Q: The target is the phage tail tube protein (TTP) from Morganellaceae: MAYNIPNGSRVYIANKYGDEIKITSASNAEEVVLMVESATGIAKGDIVHVSSGWKKASGAYRVKAVTEKNITLEGLDTTDKNTFPVGGGAGSLKKVLAWEVMPQVMTLSTEGGE

The starting binder is this minibinder: QVDFKDARLPKDLKYFLEQFKHFEIVIRFVSSIAEKYGAKAKLIRAYAEGDYVYYNFDLLDKNGKLVAMILREKNINQ

Predicted structure:
Amino acid sequence: MAYNIPNGSRVYIANKYGDEIKITSASNAEEVVLMVESATGIAKGDIVHVSSGWKKASGAYRVKAVTEKNITLEGLDTTDKNTFPVGGGAGSLKKVLAWEVMPQVMTLSTEGGE
Amino acid sequence: QVDFKDARLPKDLKYFLEQFKHFEIVIRFVSSIAEKYGAKAKLIRAYAEGDYVYYNFDLLDKNGKLVAMILREKNINQ
Repeated sequence: MAYNIPNGSRVYIANKYGDEIKITSASNAEEVVLMVESATGIAKGDIVHVSSGWKKASGAYRVKAVTEKNITLEGLDTTDKNTFPVGGGAGSLKKVLAWEVMPQVMTLSTEGGE
Repeated sequence: QVDFKDARLPKDLKYFLEQFKHFEIVIRFVSSIAEKYGAKAKLIRAYAEGDYVYYNFDLLDKNGKLVAMILREKNINQ
């Protein structure tokens, strides 16, 4: 089956990651802070994928700040404790090493099929 | 199929769906890529930034492990 990219869009794929880093806890804050044993290899501006015990916190994020043991994420507000229960934010993260742009096919329709 | 459970979605989801007339095509496309990776696709987030709408998908294997991510970028005016 050939891949067909819908008109007027770009598709990026990331399938290369750095090592898993354990998240021991996560703050309830307007900009979440993830506590890790070591943030070695993570820098401000990196994209990381987070797998969280908070289901709505999983996904990819840009790193806003890094200390030795803390990683602050852009764009994740965890202040709502109904959505982000205290103590539930443990998990893991890994750095996204590369994104690839998928080839585009400029068509008005996609081929049908299985 | 694509799993939409727990996705972070804007409150005006109707607007996003109407901007993507070919939503079924997008679902079939993402599903076919997921099959290539031996995985199932899960929508993680949909959002707007500037002139673009974005859809983020995780591709998860049978054990729930992330094997790839897909970011779909769509210009709002196209």

A: All structures and binding outcomes here are computed, with no affinity measurements behind them.

Q: The first trial is L66F, in a binder loop where leucine packs against target Y17 and H49. What happens?

A: Computed binding goes down sharply, and the starting design remains the baseline. No reliable complex emerges. The ring may suit this spot less well than leucine, but there are no contacts to confirm it.

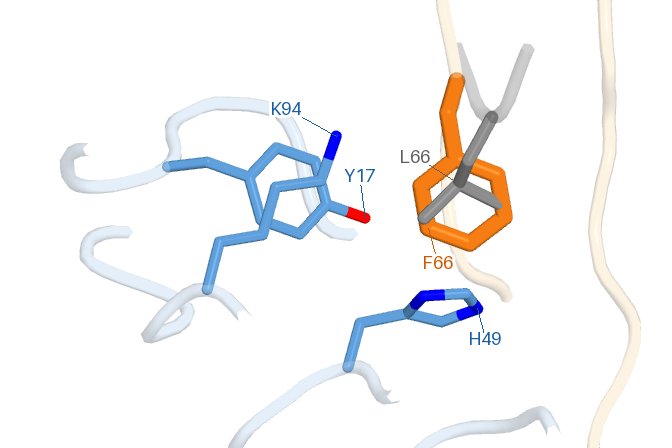
L66F beside target Y17, H49 and K94, with the old side chain gray, the new one orange and the target blue. Only one of the repeated predictions is pictured each time, with dashes for its possible hydrogen bonds; the text goes by what most predictions agree on, which may be fewer bonds.

Q: What about D6G, L66N, I70M and E73K together? D6 rests on target K55, L66 on Y17 and H49, and I70 grazes V11 to I13. E73 pairs its backbone with target R10 and packs on Y12.

A: Computed binding drops steeply, so the baseline stays. The model cannot place this binder with confidence, and no substitution can be singled out.

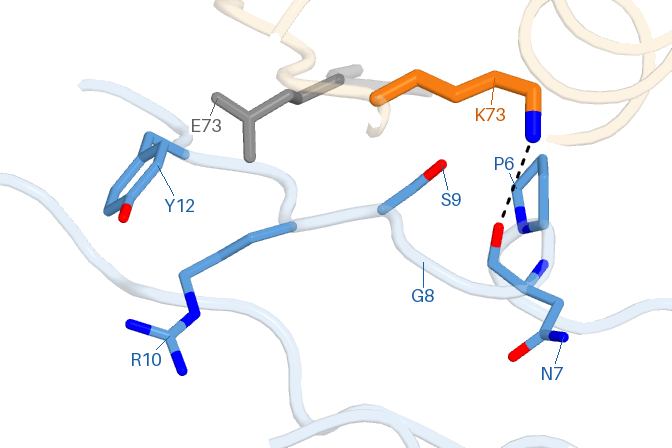
E73K near target S9, R10 and Y12.

Q: R28T and K36V both lie in the binder's second helix. R28 has no stable target contact, and K36 only brushes target Y3. How do they fare?

A: They bring a large fall in computed binding and are dropped. No trustworthy pose forms, which such sparse contacts do not explain. Both new residues are beta-branched and might weaken the helix.

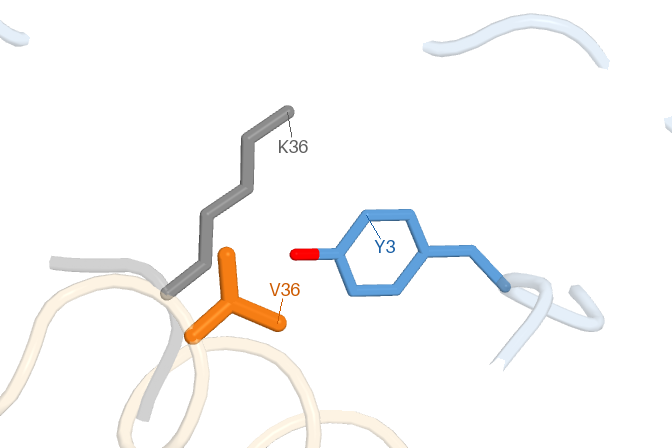
K36V near target Y3, with the variant laid onto the earlier pose.

Q: Next come S32A, I33F, D58L and L66A. S32 has no steady partner, I33 packs on target Y3 and M102, D58 hydrogen-bonds to H49, and L66 lies against Y17 and H49.

A: Computed binding goes down, leaving the baseline in place. The binder shifts, with A32 meeting target Y3 and F33 reaching I13. L58 packs on target H49 without a hydrogen bond, and A66 hardly reaches its partners. A weaker hold around H49 may contribute, though the effects are entangled.

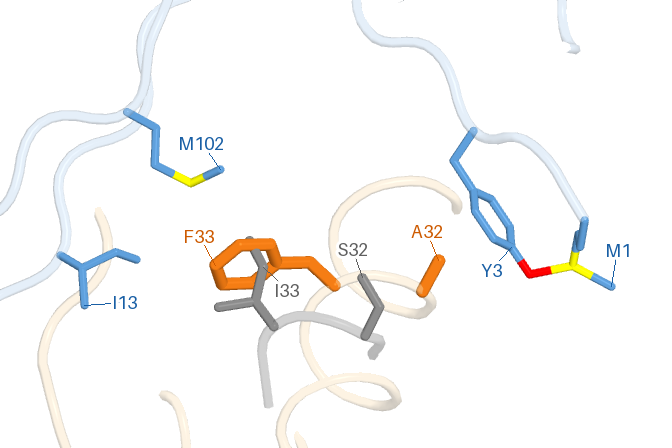
I33F and S32A among target Y3, I13 and M102.

Q: And R8N? This loop arginine hydrogen-bonds to the backbone of target K56 and S58, and to Y61.

A: Computed binding holds about level, and R8 is kept. Asparagine retains the bond to target K56, while binder R45 picks up A60 and Y61, perhaps making up for the lost reach.

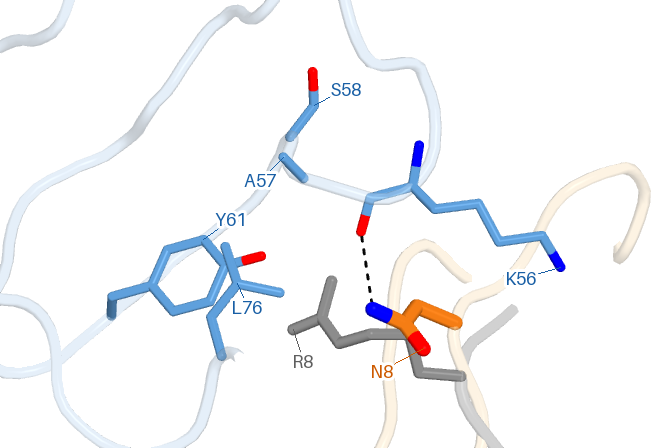
R8N beside target K56, S58 and Y61.

Q: What do H22D and E73V do? H22, on the second helix, has no lasting contact. E73, on the third strand, pairs with target R10 and packs on Y12.

A: Computed binding goes up, and this becomes the baseline. V73 keeps the same partners, D22 grazes target P6, and binder I70 now packs on I13. Valine favors strands and could steady the pairing, but either substitution might be responsible.

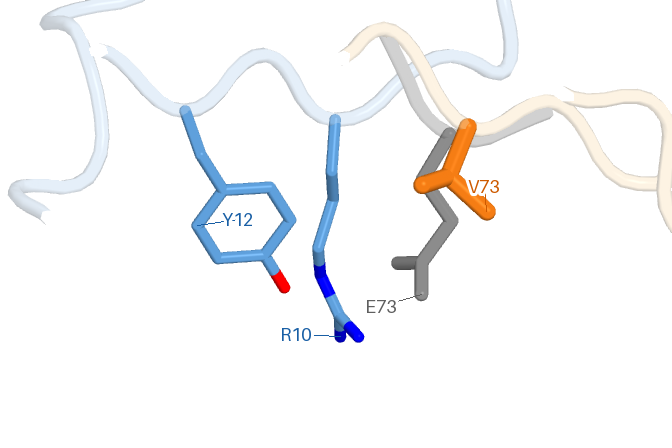
E73V against target R10 and Y12.

Q: Next door is R72N. The arginine hydrogen-bonds to target S9 and packs on V11.

A: Up goes computed binding, so N72 joins the baseline. It keeps the S9 bond and gives up the V11 packing. The contacts do not explain the gain, though shedding a positive charge near target R10 might help.

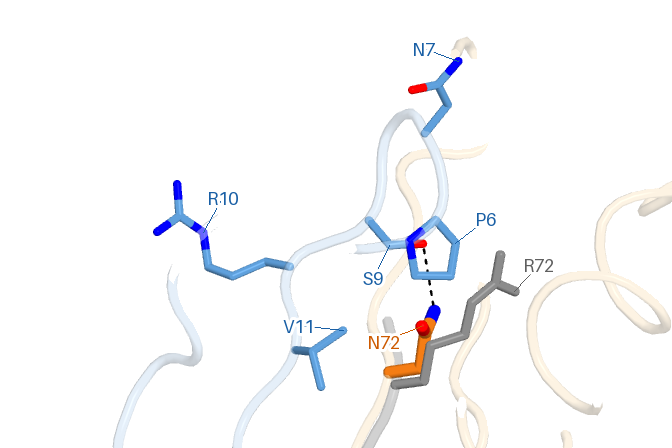
R72N near target S9, R10 and V11.

Q: How about A68V, on the same strand, where alanine sits against target I13?

A: Computed binding goes down, and alanine stays. The pose shifts: V68 pairs with target A14 and packs on Y17, H49 and W99, all previously partners of binder M69. This suggests the larger side chain pushes the strand out of register.

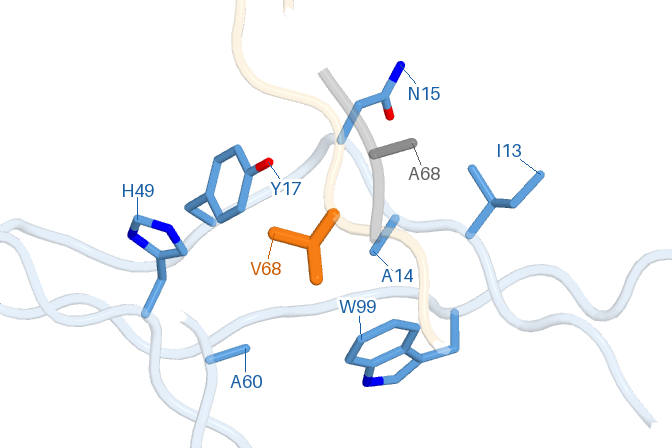
A68V among target I13, A14, Y17, H49 and W99.

Q: Suppose R8Q is combined with V73E. R8 hydrogen-bonds to target Y61 and the K56 backbone, while V73 pairs with R10 and packs on Y12.

A: The pair sends computed binding far down and is discarded. Q8 keeps the K56 bond but loses Y61, and E73 has valine's partners. The binder moves, and its F29 leaves target N4 and P6. Undoing the valine may matter, but this trial cannot separate the two.

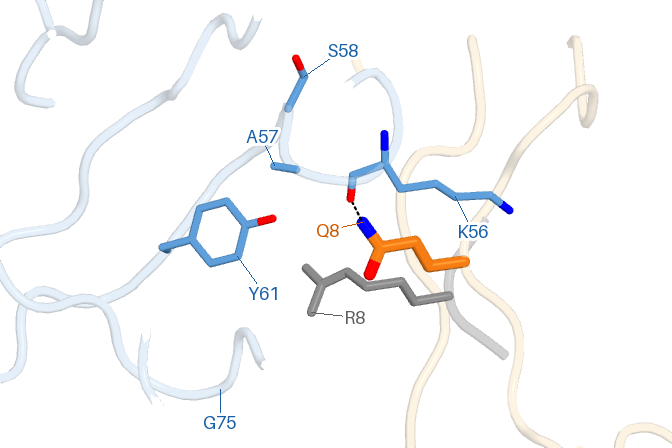
R8Q beside target K56 and Y61.

Q: Then A7L, F29M, I70V and K74E? A7 skims target K56, and F29 lies across Y3 to P6, V11 and M102. I70 packs on target I13, and K74 hydrogen-bonds to the N7 backbone.

A: There is a steep decline in computed binding, and none is adopted. In a shifted pose, M29 keeps only target V11, while L7, V70 and E74 make little or no contact. Binder R8 also loses its K56 and Y61 bonds, so several anchors seem to loosen together.

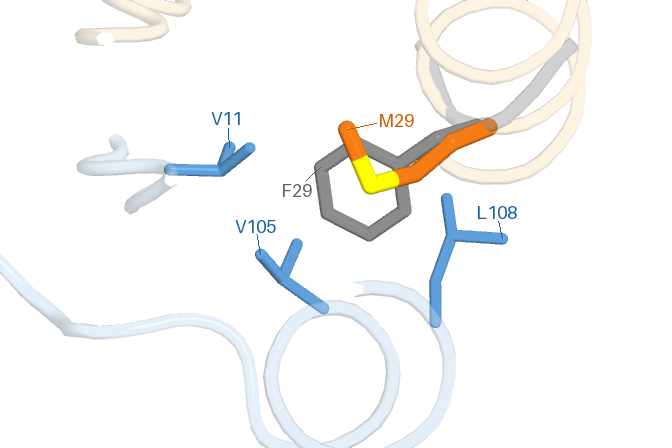
F29M with target V11, V105 and L108, the old binder laid onto the new pose.

Q: What does R8I do alone, replacing the arginine that bonds to target K56 and Y61?

A: Computed binding goes down a long way, so R8 remains. Isoleucine packs on K56, but its side chain cannot hydrogen-bond. Since asparagine was tolerated earlier, a polar group reaching the K56 backbone probably matters, although it was not enough in the glutamine variant.

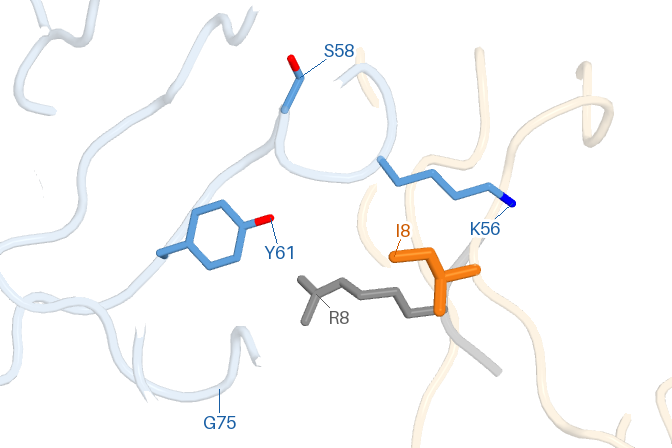
R8I near target K56, S58 and Y61.

Q: D22K reverses a charge on the helix, where the aspartate has no steady contact in this baseline. Does that matter?

A: It does: computed binding goes down, and D22 is retained. Lysine finds no partner either, yet binder I25 and V26 leave target P6, and F29 moves toward Q104 and M106. Any effect is probably indirect, since aspartate can stabilize the start of a helix.

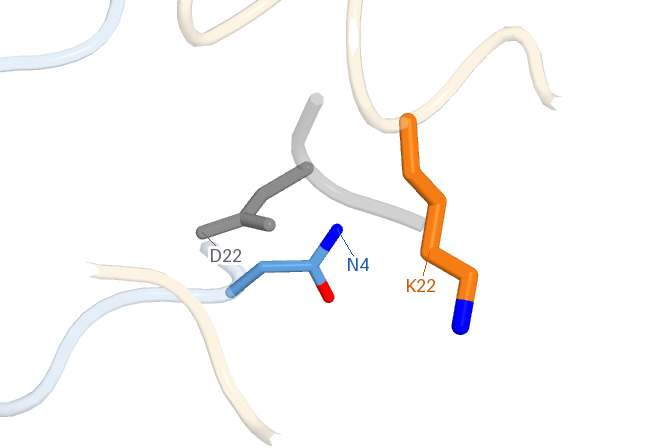
D22K near target N4, the old binder laid onto the new pose.

Q: Consider D6P, R8K, V26S and I70L. D6 rests on target K55, R8 bonds to K56 and Y61, V26 packs on P6, and I70 on I13.

A: Computed binding falls heavily, and the baseline is unchanged. L70 packs on target V11 and I13, but K8 and S26 have no stable contacts and the proline leaves K55. The binder repositions, plausibly because loop and helix both lose their grip.

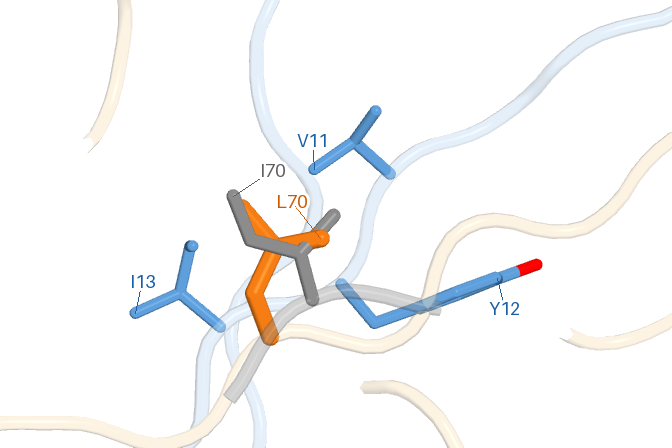
I70L beside target V11, Y12 and I13.

Q: What of F29L, S32E, I44R and N72W? F29 covers target Y3 to P6, V11 and M102, and S32 has no regular partner. I44, on the first strand, grazes target S58 and G59, and N72 bonds to S9.

A: Computed binding goes up, and all four enter the baseline. L29 packs on target Y3 and I5, E32 brushes M1, R44 packs on S58 and G59, and W72 keeps the S9 bond. Binder R8 also gains the G75 backbone, and R45 packs on Y61. Better engagement around target Y61 may help, but no single substitution can take the credit.

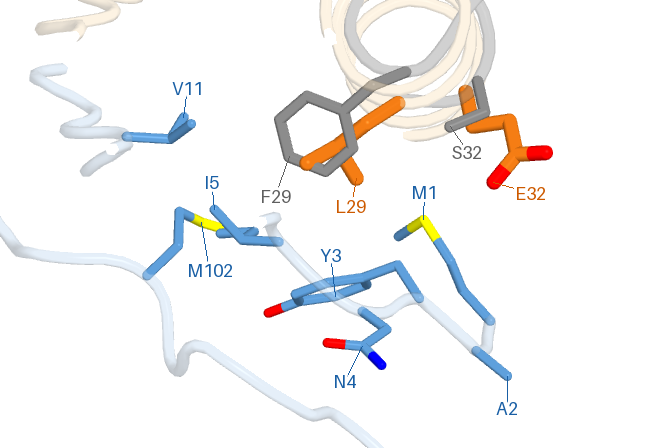
F29L and S32E near target M1, Y3, I5, V11 and M102.

Q: And R44Y, at the arginine now lying on target S58 and G59?

A: Computed binding goes down, so arginine stays. Tyrosine keeps G59 and adds a hydrogen bond to the target A60 backbone, but loses S58. A flexible side chain may follow this surface better than a rigid ring.

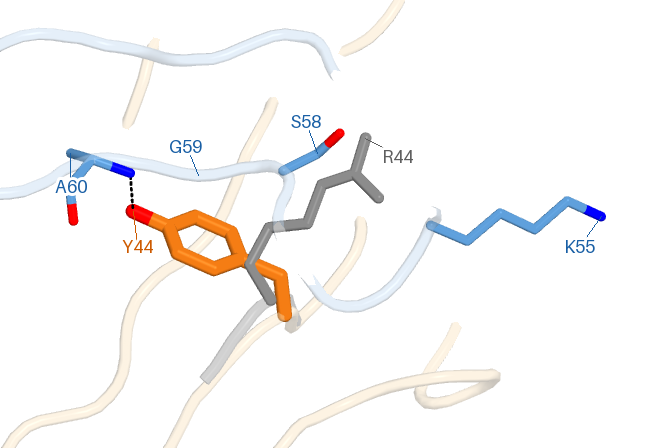
R44Y beside target S58, G59 and A60.

Q: How do I33N and L66I fare? I33 packs on target M102, and L66 on Y17 and H49.

A: Computed binding is essentially unchanged, as is the baseline. I66 keeps leucine's partners, N33 hydrogen-bonds to target Y3, and binder L29 takes over M102. Both positions appear to allow some variation, at least together.

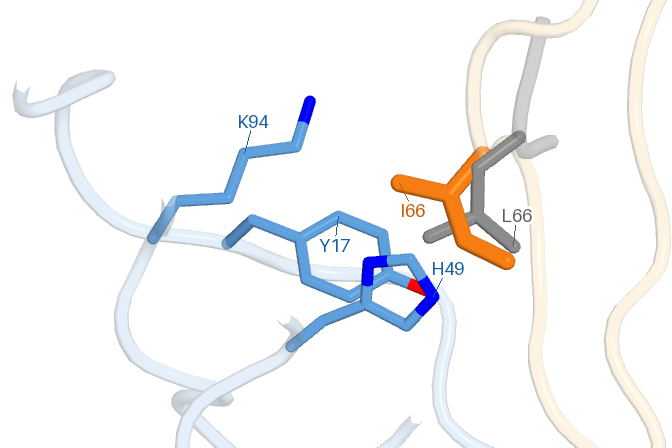
L66I against target Y17 and H49.

Q: Now R8F, R45M, A68I and I70D. R8 bonds to target K56, Y61 and G75, and R45 bonds to G75 and packs on Y61. A68 and I70 both touch target I13.

A: Computed binding plunges, and the set is rejected. No dependable pose is found. Removing both arginines' hydrogen bonds, or putting a charge against hydrophobic I13, could each be costly.

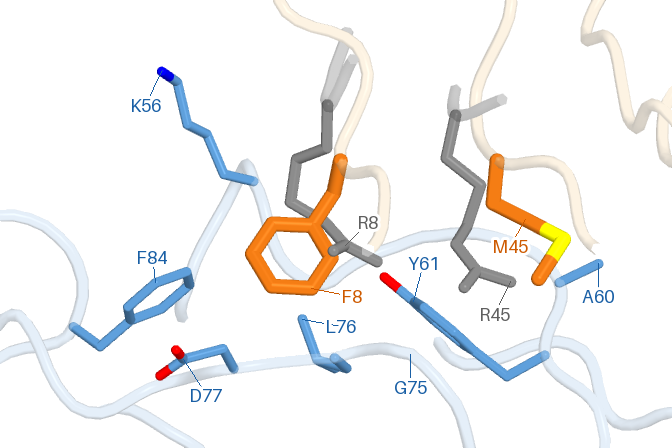
R8F and R45M near target K56, Y61 and G75.

Q: What if R44Y comes with K74S? R44 packs on target S58 and G59, while K74 lightly touches N7 to S9.

A: Computed binding goes down sharply, and the baseline holds. Y44 again bonds to target A60, and S74 bonds to S9, but binder V26 loses P6, Y37 loses N15 and R45 stops packing on Y61. The fall exceeds that for R44Y alone, suggesting K74S adds a cost in this setting.

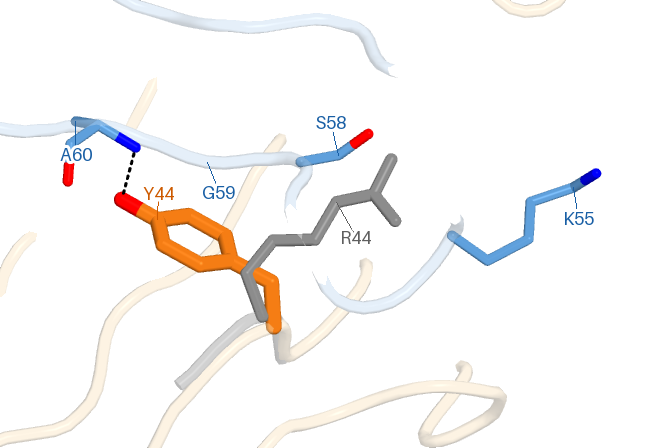
R44Y near target K55, S58, G59 and A60.

Q: And L29Q, L66Y, V67L and M69F? L29 packs on target Y3 and I5, L66 on Y17 and H49, and V67 grazes N15 and Y17. M69 pairs with target A14 and nestles among Y17, H49, V96 and W99.

A: A large drop in computed binding follows, so these are left out. Q29 touches target N4 instead, Y66 adds a hydrogen bond to Y17, and L67 remains marginal. F69 keeps the backbone pairing but loses Y17 and H49. Disrupted hydrophobic packing is a plausible cause, though no one substitution is isolated.

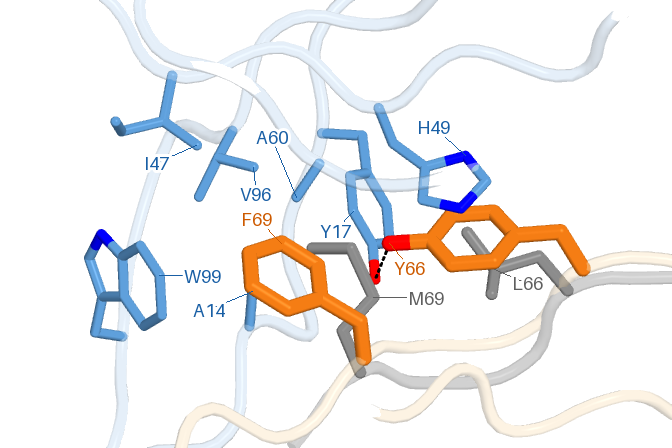
M69F and L66Y among target Y17, H49, V96 and W99.

Q: Which design is best overall?

A: The baseline carrying H22D, F29L, S32E, I44R, R72W and E73V, with a confidently modelled interface and computed binding far above the start: QVDFKDARLPKDLKYFLEQFKDFEIVIRLVSEIAEKYGAKAKLRRAYAEGDYVYYNFDLLDKNGKLVAMILWVKNINQ

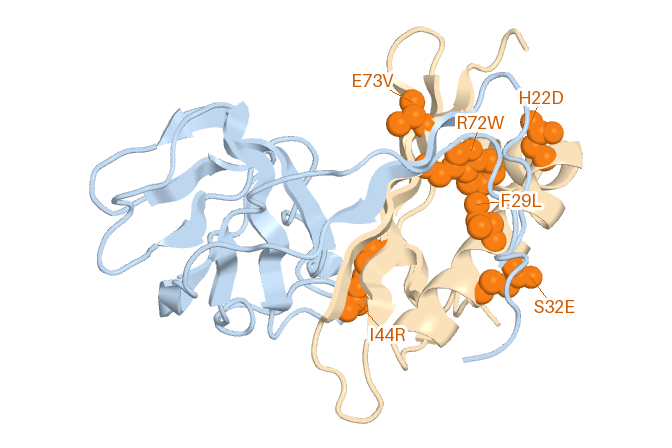
The final complex, with the target pale blue, the binder pale orange and side chains that differ from the start as orange spheres.

Q: What does this target want from a binder?

A: The predictions favor a strand whose backbone, at binder positions 69, 71, 73 and 75, pairs with target A14, Y12, R10 and G8. Along it they favor a small residue at 68, hydrophobic M69, I70, L71 and V73, and an uncharged hydrogen-bonding residue at 72. Nearby, leucine or isoleucine at 66 covers target Y17 and H49, and D58 bonds to H49.

On the helix, they favor aspartate over lysine at 22, hydrophobic residues at 25, 26 and 29 against target Y3, I5 and P6, and Y37 bonding to N15. Position 8 is best kept polar and able to bond to the target K56 backbone, with R44 and R45 engaging S58, G59 and Y61.

The substitutions they most clearly disfavor, each tested alone, are phenylalanine at 66, isoleucine at 8, valine at 68, lysine at 22 and tyrosine at 44.